# Designing an antibody against a ClpX-type ZB domain

The target is a ClpX-type ZB domain-containing protein from the Terrabacteria group.

Target sequence: MTGEDLKCSFCNKQQAQVKKLIKGLEANICDECINHFTVSVERPMKIFDGYKSKCSFCGRTQRNENDIFYEKNGVYICYECLDLCRQILE

Starting antibody Fv, numbered sequentially along each chain: VH: QVQLVQSGAEVKKPGASVKVSCKASGYNITFDVLNWVRQAPGQGLEWMGNIIPFLDFINYNEKFKNRVTMTRDTSTSTVYMELSSLRSEDTAVYYCARFMFGPEYYWGQGTLVTVSS VL: DIVMTQSPDSLAVSLGERATINCKSSQSLLGIISQKNLLTWYQQKPGQPPKLLIYWASNRASGVPDRFSGSGSGTDFTLTISSLQAEDVAVYYCQNGARLNSTFGGGTKVEIK

The two are predicted to dock like this:
């Protein structure tokens, strides 16, 4: 396959550069980005765009302005998917 | 209208296996987390594991890890739970359920599995 | 796994009176990301699957009468039926929604005194 090796959709690190890489429907997230979104106070933890955002992992749209999605580089992860990924890392 | 419809009741002998199906209608299980929960007669609810089709991930309760296999068929919107090496204490109603991911919770109607000599 | 402890195991209450069911978790159910208390209450009648009553500790599910309310946070939670009706005779379960490995309380059987 001449395509790129699997990489994190948020930070672009390749699978070999991270401890774990979790694949969703349209995006991947690494352990470092999971931890970043979970604990970072330096970046927005919540994006709401009026029901237009679609989670790149599970495909659902935001239900209301309190439905937390995280975004970087046009890639979205809903709080439910982020929490699932965090727990898979353990 | 969303429904989880399970396969019919089964009677098994000790040492056999049982495979229970759960078909989702009204939505696509690819986007969900589906759980298996059992309830022995007169007893409480016991979580057995879940399957997360969109992550190709399966998580088992440690109690059942060596005897349970969960699979899915996303083209038919169906998940399966197979429990092997059945014992009389495995007699229970087995439920598939959606209760972790998304705003609405659904339970299948339950499948009675009876294990008797 | 998070251990869920319900009390009492059974409860007899006169019609129209208040029923109170407690649930304690061995670890906090406050979602790190959502900041919601991820505790669920179910009602189960014989021969039926569990029916959702309360999600996120205090949010009533659609179609659930106002007499059902949930409260609490962290590790201590309460389901209250403000005025018990005959149709409320059932077994009630709390459920840990904070972990991938879900766990249930042992159940509380509510009966008419």
């Amino acid at each position: 396959m001449t395509g790129e090796d699997l990489k994190c959709s948020f930070c672009n690190k390749q699978q070999a550069q991270v401890k774990k890489l979790i694949k969703g429907l349209e995006a991947n997230i690494c352990d470092e980005c999971i931890n970043h979104f979970t604990v970072s106070v330096e970046r927005p933890m919540k994006i709401f765009d009026g029901y237009k955002s679609k989670c790149s992992f599970c495909g659902r749209t935001q239900r209301n302005e309190n439905d937390i999605f995280y975004e970087k580089n046009g890639v979205y992860i809903c709080y439910e998917c982020l929490d699932l990924c965090r727990q898979i890392l353990e | 209208q969303v429904q989880l419809v399970q396969s019919g009741a089964e009677v098994k002998k000790p040492g056999a296996s049982v495979k229970v199906s759960c078909k989702a209608s009204g939505y696509n299980i690819t986007f969900d987390v589906l759980n298996w929960v059992r309830q022995a007669p007169g007893q409480g609810l016991e979580w057995m594991g879940n399957i997360i089709p969109f992550l190709d991930f399966i998580n088992y309760n440690e109690k059942f890890k060596n005897r349970v296999t969960m699979t899915r068929d996303t083209s038919t919107s169906t998940v399966y739970m197979e429990l092997s090496s059945l014992r009389s204490e495995d007699t229970a109603v087995y439920y598939c359920a959606r209760f972790m991911f998304g705003p609405e919770y659904y339970w299948g109607q339950g499948t009675l599995v009876t294990v008797s000599s | 796994d998070i251990v869920m402890t319900q009390s009492p195991d059974s409860l007899a209450v006169s019609l129209g009176e208040r029923a109170t069911i407690n649930c304690k978790s061995s670890q906090s159910l406050l979602g790190i990301i959502s900041q919601k208390n991820l505790l669920t209450w179910y009602q189960q009648k014989p021969g039926q699957p569990p029916k959702l009553l309360i999600y996120w500790a205090s949010n009533r599910a659609s179609g659930v009468p106002d007499r059902f309310s949930g409260s609490g946070s962290g590790t201590d939670f309460t389901l209250t039926i403000s005025s018990l009706q005959a149709e409320d005779v059932a077994v009630y379960y709390c459920q840990n929604g904070a972990r991938l490995n879900s766990t249930f309380g042992g159940g509380t059987k509510v009966e008419i005194k």

All structures and outcomes here are computed, not measured, and real binding may differ.

## The light-chain loops and heavy-chain CDR-H1

Q: What is light-chain L100R predicted to do to the interaction with the target?

A: It loosens it, so the starting design remains the baseline. Leu100, in CDR-L3, rests against target Gln87 and hydrogen-bonds to it through its own backbone. Arginine keeps both contacts and adds a bond to that residue's backbone, while light-chain Arg99 forms a salt bridge with target Glu90. These apparent gains leave the decline unexplained.

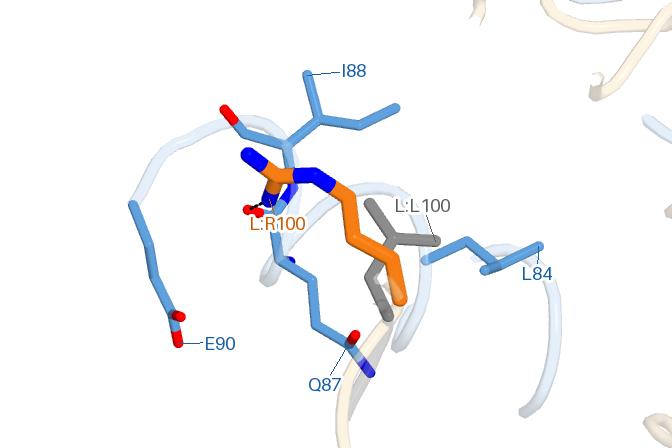
Light-chain L100R near target Leu84, Gln87, Ile88 and Glu90, with the old side chain gray, the new one orange and the target blue. These views use one predicted model apiece and draw its polar contacts as dashes; some don't hold up in repeat predictions, and the text doesn't count them.

Q: Is heavy-chain F31Q + light-chain I33L expected to increase affinity?

A: Yes, an increase is expected, and the pair enters the baseline. In CDR-H1, Phe31 lies against target Leu25 and Cys58, whereas Gln31 makes a backbone hydrogen bond to target Arg60. In CDR-L1, Leu33 keeps isoleucine's contacts with target Tyr79, Leu82 and Asp83 but leaves Tyr70. Heavy-chain Phe101 also reaches target Arg60. A polar residue may suit the area beside that arginine, though neither mutation is tested alone.

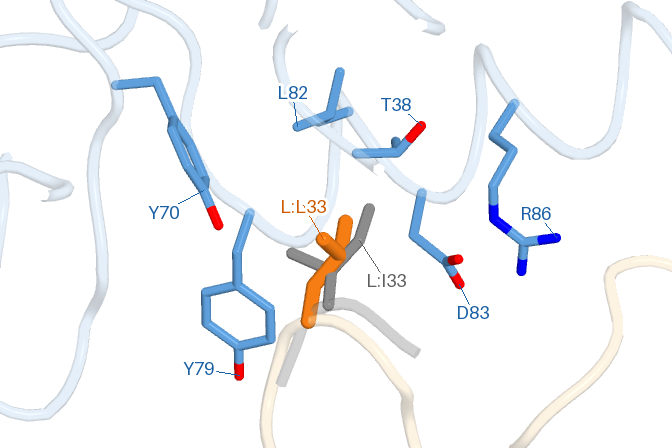
Light-chain I33L beside target Tyr70, Tyr79, Leu82 and Asp83.

## Around heavy-chain CDR-H3 and CDR-H2

Q: Does heavy-chain F101Y + light-chain L100S undermine the baseline's predicted binding?

A: Yes, severely, and both are dropped. Phe101, in CDR-H3, touches target Arg60, Glu80, Cys81 and Leu84. Tyrosine shifts to target Tyr79 and Glu80, with a backbone bond to the latter, while the backbone bonds of heavy-chain Gln31 and Gly102 disappear. Ser100 retains leucine's contacts with target Gln87. The added hydroxyl may displace the ring, but the serine could share the blame.

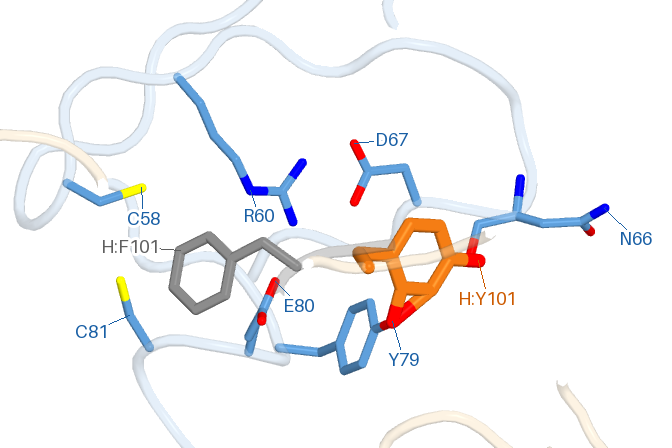
Heavy-chain F101Y among target Arg60, Tyr79, Glu80 and Cys81.

Q: Would you expect heavy-chain F54L + F101Q to loosen the binder's hold?

A: Yes, a much looser hold is predicted, so the baseline stays. Phe54, in CDR-H2, sits against a hydrophobic patch formed by target Leu25, Phe57, Cys58, Cys81 and Leu84; leucine reaches only Gly24. Gln101 trades the other ring's packing for a hydrogen bond to target Asp83. Removing both aromatics probably costs more nonpolar contact than one bond can repay.

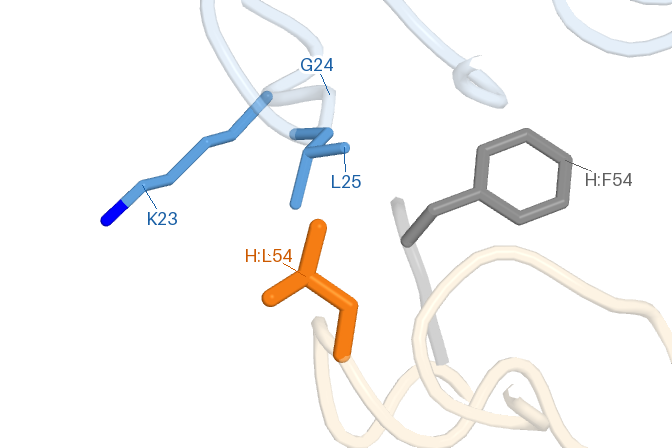
Heavy-chain F54L near target Lys23, Gly24 and Leu25, with the old binder laid onto the new pose.

Q: How should heavy-chain R98N affect the interaction?

A: The predicted interaction holds, and Arg98 is kept. This CDR-H3 arginine lies near the like-charged target Arg60, while asparagine has no lasting contact. Any relief from repulsion may be offset elsewhere: heavy-chain Phe101 leaves target Leu84, and heavy-chain Gly102 loses its bond to target Glu80.

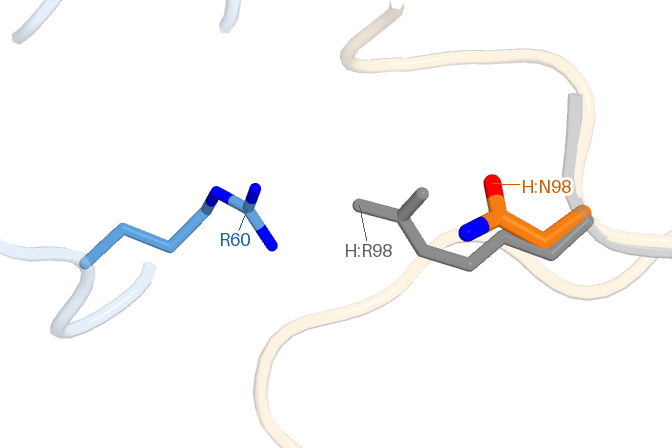
Heavy-chain R98N beside target Arg60.

Q: Is higher affinity expected from heavy-chain F57Y + G102A?

A: Yes, it is expected to rise, and both join the baseline. Tyr57, in CDR-H2, covers target Ile88 as phenylalanine does. Ala102 gives up glycine's backbone bond to target Glu80 and only grazes Arg63. Nearby, heavy-chain Met100 now meets target Glu80, and heavy-chain Glu104 forms a salt bridge with target Arg60, although Gln31 loses its bond there. Alanine restricts a backbone more than glycine and may settle CDR-H3 differently, but the credit belongs to the pair.

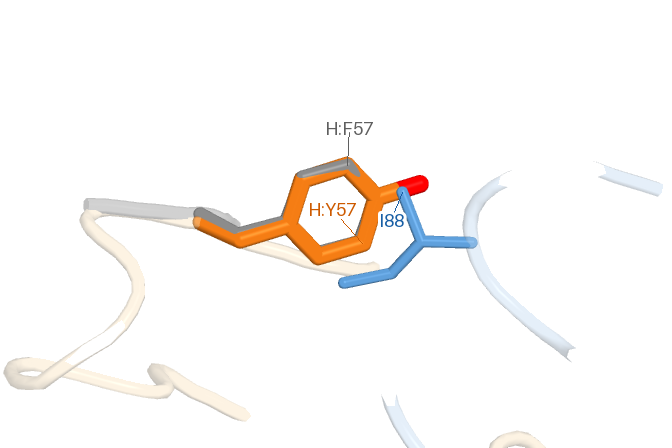
Heavy-chain F57Y beside target Ile88.

## The CDR-L3 and CDR-H3 loops

Q: Does light-chain L100R undercut what this updated baseline does well?

A: No, it keeps pace in the prediction, though it is not adopted. Leu100 now touches target Leu84 as well as Gln87. Arginine exchanges Leu84 for Ile88, keeps the backbone bond to Gln87 and adds a second bond. The same mutation is unfavorable in the first step, so its effect seems to depend on the surrounding design.

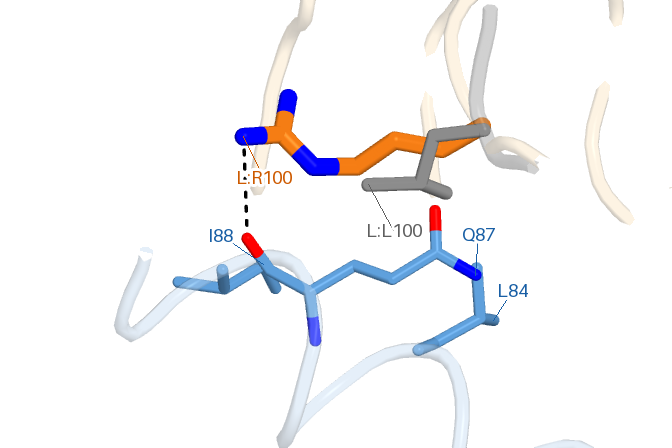
Light-chain L100R near target Leu84, Gln87 and Ile88.

Q: Would heavy-chain F101L be expected to loosen the hold?

A: Yes, the modelled hold loosens, and Phe101 stays. Its ring lies against target Arg60 and Glu80, while leucine keeps only Glu80; heavy-chain Met100 also loses contact with that glutamate. A flat aromatic face can stack against arginine, which may be why hydrophobicity alone falls short here.

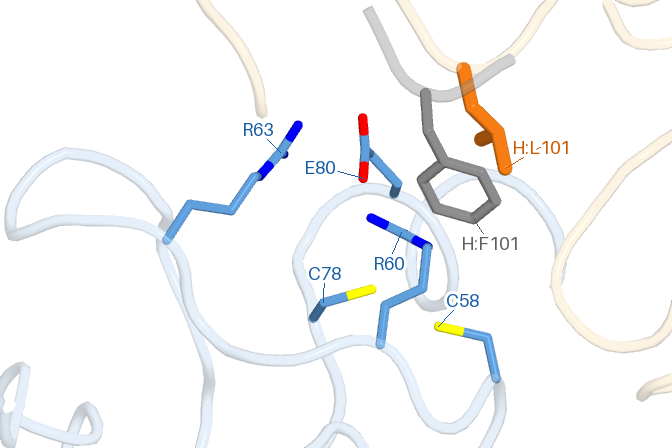
Heavy-chain F101L near target Cys58, Arg60, Arg63 and Glu80.

Q: What does light-chain L100Q do to the predicted interaction?

A: Nothing notable, and the baseline is unchanged. Like leucine, glutamine touches target Leu84 and Gln87 and makes the backbone bond to Gln87. That bond needs no particular side chain, which may explain some of the tolerance here.

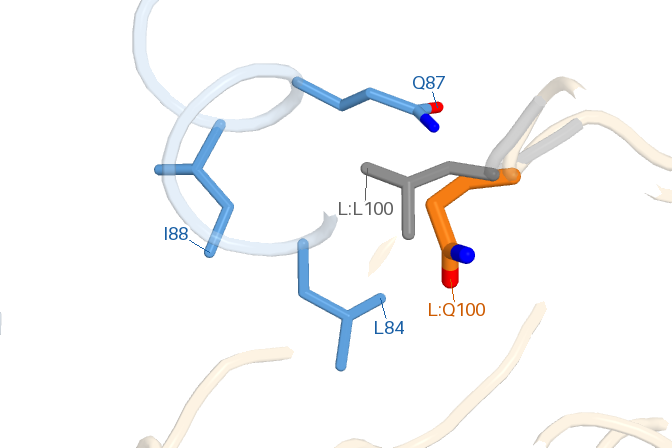
Light-chain L100Q beside target Leu84, Gln87 and Ile88.

## Heavy-chain CDR-H2 and the neighboring loops

Q: Is heavy-chain L55T + P103E expected to raise affinity?

A: No, a large decrease is expected, and neither is kept. Leu55, in CDR-H2, nestles against target Ile22, Leu84 and Cys85; threonine replaces this with a hydrogen bond to the backbone of target Lys23. Pro103 just brushes target Arg63, and glutamate finds no steady partner. The salt bridge from heavy-chain Glu104 to target Arg60 also breaks. Lost hydrophobic contact and a CDR-H3 without its stiffening proline could both contribute.

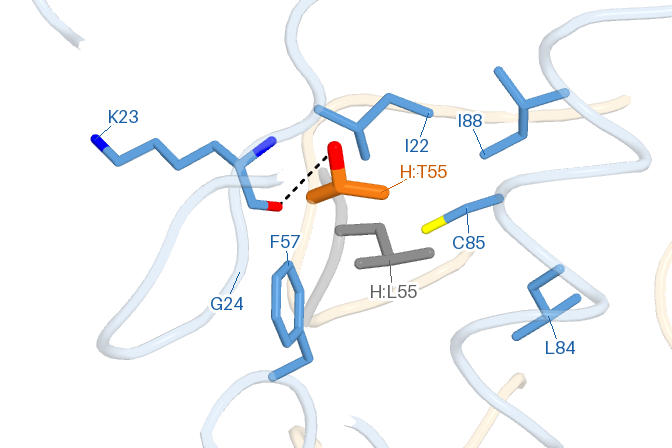
Heavy-chain L55T near target Ile22, Lys23, Leu84 and Cys85.

Q: Does heavy-chain F54Y + light-chain L100Y undermine the baseline?

A: Yes, predicted binding weakens, so both are set aside. Tyr54 keeps most of phenylalanine's patch but loses target Leu84, and heavy-chain Leu55 slips off target Cys85. Tyr100 reproduces leucine's contacts. A hydroxyl may fit poorly in the nonpolar surroundings of position 54, although the two effects cannot be separated.

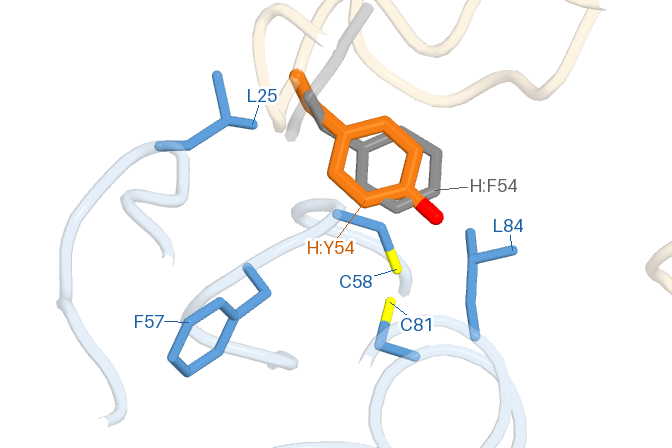
Heavy-chain F54Y against target Leu25, Phe57, Cys58, Cys81 and Leu84.

Q: Would you expect heavy-chain L55I to weaken the grip on the target?

A: No, the predicted grip is about the same, and Leu55 remains. Isoleucine keeps target Ile22 but loses Leu84 and Cys85. New hydrogen bonds may compensate: one joins the backbones of heavy-chain Phe54 and target Leu25, and another runs from heavy-chain Gln31 to the backbone of target Gly59.

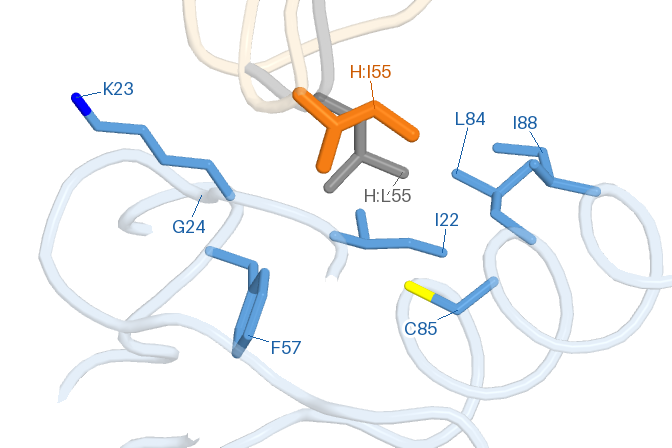
Heavy-chain L55I near target Ile22, Leu84 and Cys85.

Q: What effect is heavy-chain Y57S predicted to have?

A: It loosens the interaction and is discarded. Tyrosine covers target Ile88, which the short serine hardly reaches, and light-chain Leu100 loses target Leu84. Both phenylalanine and tyrosine make the Ile88 contact, suggesting that the ring is the useful feature.

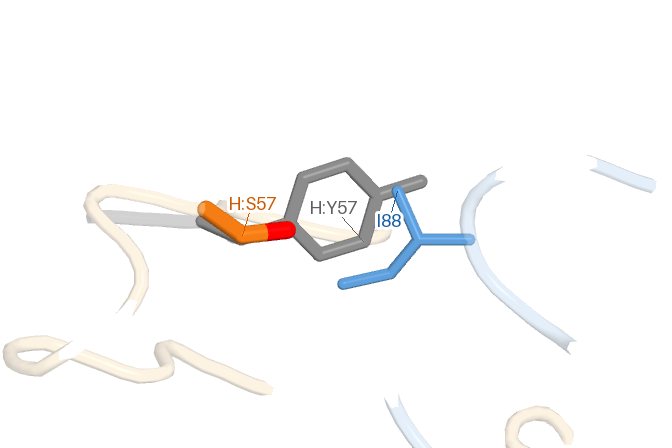
Heavy-chain Y57S beside target Ile88.

Q: Should heavy-chain Q31Y + F54I increase affinity?

A: No, a steep fall is expected, and the baseline stands. Gln31 only skims target Cys58 and Arg60, while tyrosine settles against Leu25 and Cys58. Ile54 touches just target Gly24 and Leu25, abandoning Phe57, Cys58, Cys81 and Leu84. As with leucine earlier, an aliphatic side chain seems unable to fill the ring's place, though each comes with a second mutation.

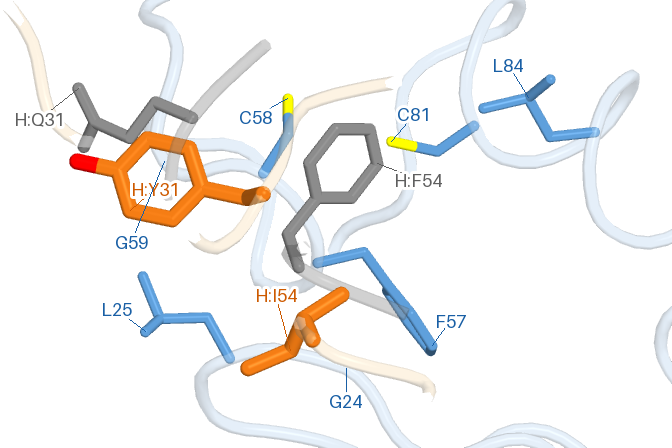
Heavy-chain F54I and Q31Y near target Gly24, Leu25, Phe57, Cys58, Cys81 and Leu84.

Q: Does heavy-chain L55F undermine what the baseline does well?

A: No, it builds on it, with stronger predicted binding, and becomes the new baseline. Phenylalanine keeps leucine's contacts with target Ile22, Leu84 and Cys85 and extends to Gly24, Phe57, Cys81 and Ile88. This lone mutation suggests that the hydrophobic hollow has room that a ring fills better than leucine or isoleucine.

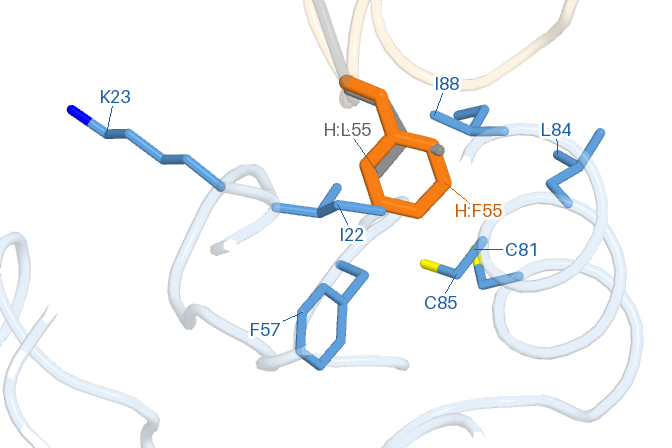
Heavy-chain L55F among target Ile22, Phe57, Cys81, Leu84, Cys85 and Ile88.

Q: Would you expect heavy-chain I52D to loosen the hold?

A: Yes, the prediction is far poorer, and Ile52 is retained. This CDR-H2 isoleucine rests on target Leu84. The aspartate variant cannot be placed reliably on the target, so its contacts are unknown. Burying a charge against a nonpolar surface is a plausible cause.

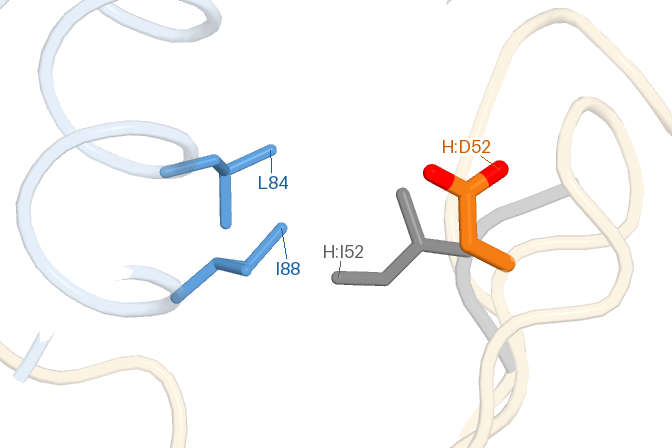
Heavy-chain I52D near target Leu84 and Ile88, with the variant laid onto the earlier design's pose.

Q: What is heavy-chain Q31D + D32G predicted to do to the interaction?

A: It weakens it, and neither mutation is carried forward. In the baseline, Gln31 bonds to the backbone of target Gly59, and Asp32 forms a salt bridge with target Arg60. Asp31 merely grazes target Cys58, and Gly32 has no stable contact. Heavy-chain Phe54 also leaves target Leu25. Moving the negative charge along by one position apparently sacrifices both polar links.

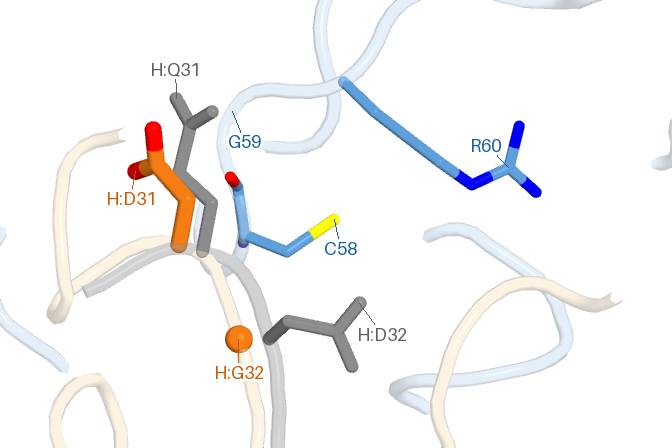
Heavy-chain Q31D and D32G near target Cys58, Gly59 and Arg60.

## What this target wants from a binder

The best design carries heavy-chain F31Q + L55F + F57Y + G102A and light-chain I33L. It is predicted to bind far better than the start, with a confidently modelled interface.

Its sequence: VH: QVQLVQSGAEVKKPGASVKVSCKASGYNITQDVLNWVRQAPGQGLEWMGNIIPFFDYINYNEKFKNRVTMTRDTSTSTVYMELSSLRSEDTAVYYCARFMFAPEYYWGQGTLVTVSS VL: DIVMTQSPDSLAVSLGERATINCKSSQSLLGILSQKNLLTWYQQKPGQPPKLLIYWASNRASGVPDRFSGSGSGTDFTLTISSLQAEDVAVYYCQNGARLNSTFGGGTKVEIK

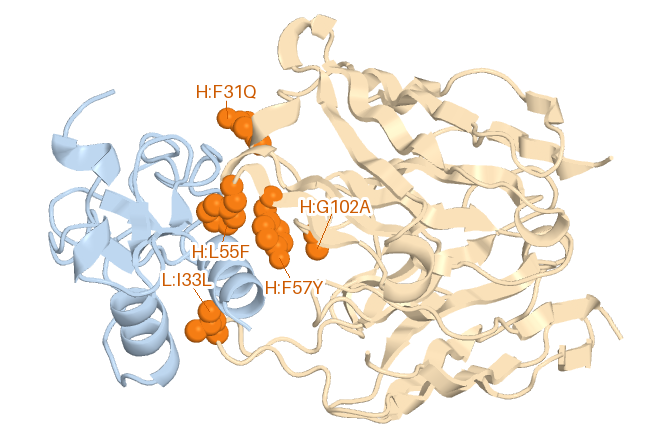
The whole complex, with the target pale blue, the binder pale orange and side chains that differ from the start as orange spheres.

The predictions favor a hydrophobic, largely aromatic CDR-H2. Heavy-chain Phe54 and Phe55 cover the target surface around Ile22, Leu25, Phe57, Cys81 and Leu84, while heavy-chain Ile52 meets target Leu84 and a ring at heavy-chain position 57 covers target Ile88.

Around target Arg60, they favor heavy-chain Phe101 for packing and the acidic heavy-chain Asp32 and Glu104 for salt bridges. Heavy-chain Gln31 and Ala102 add hydrogen bonds to target Gly59 and Arg63, respectively, though each arrives as half of a pair.

Light-chain Leu33 lies against target Thr38, Leu82 and Asp83, and CDR-L3 holds target Gln87 through backbone bonds and Glu90 through Arg99. Light-chain position 100 tolerates glutamine and sometimes arginine, without predicted gain.

The predictions argue against a charge at heavy-chain position 52 and against losing the rings at 57 or 101. Paired mutations also caution against replacing heavy-chain Phe54, putting a small polar residue at 55 or removing Asp32. Above all, avoid trading broad hydrophobic contact for an isolated hydrogen bond.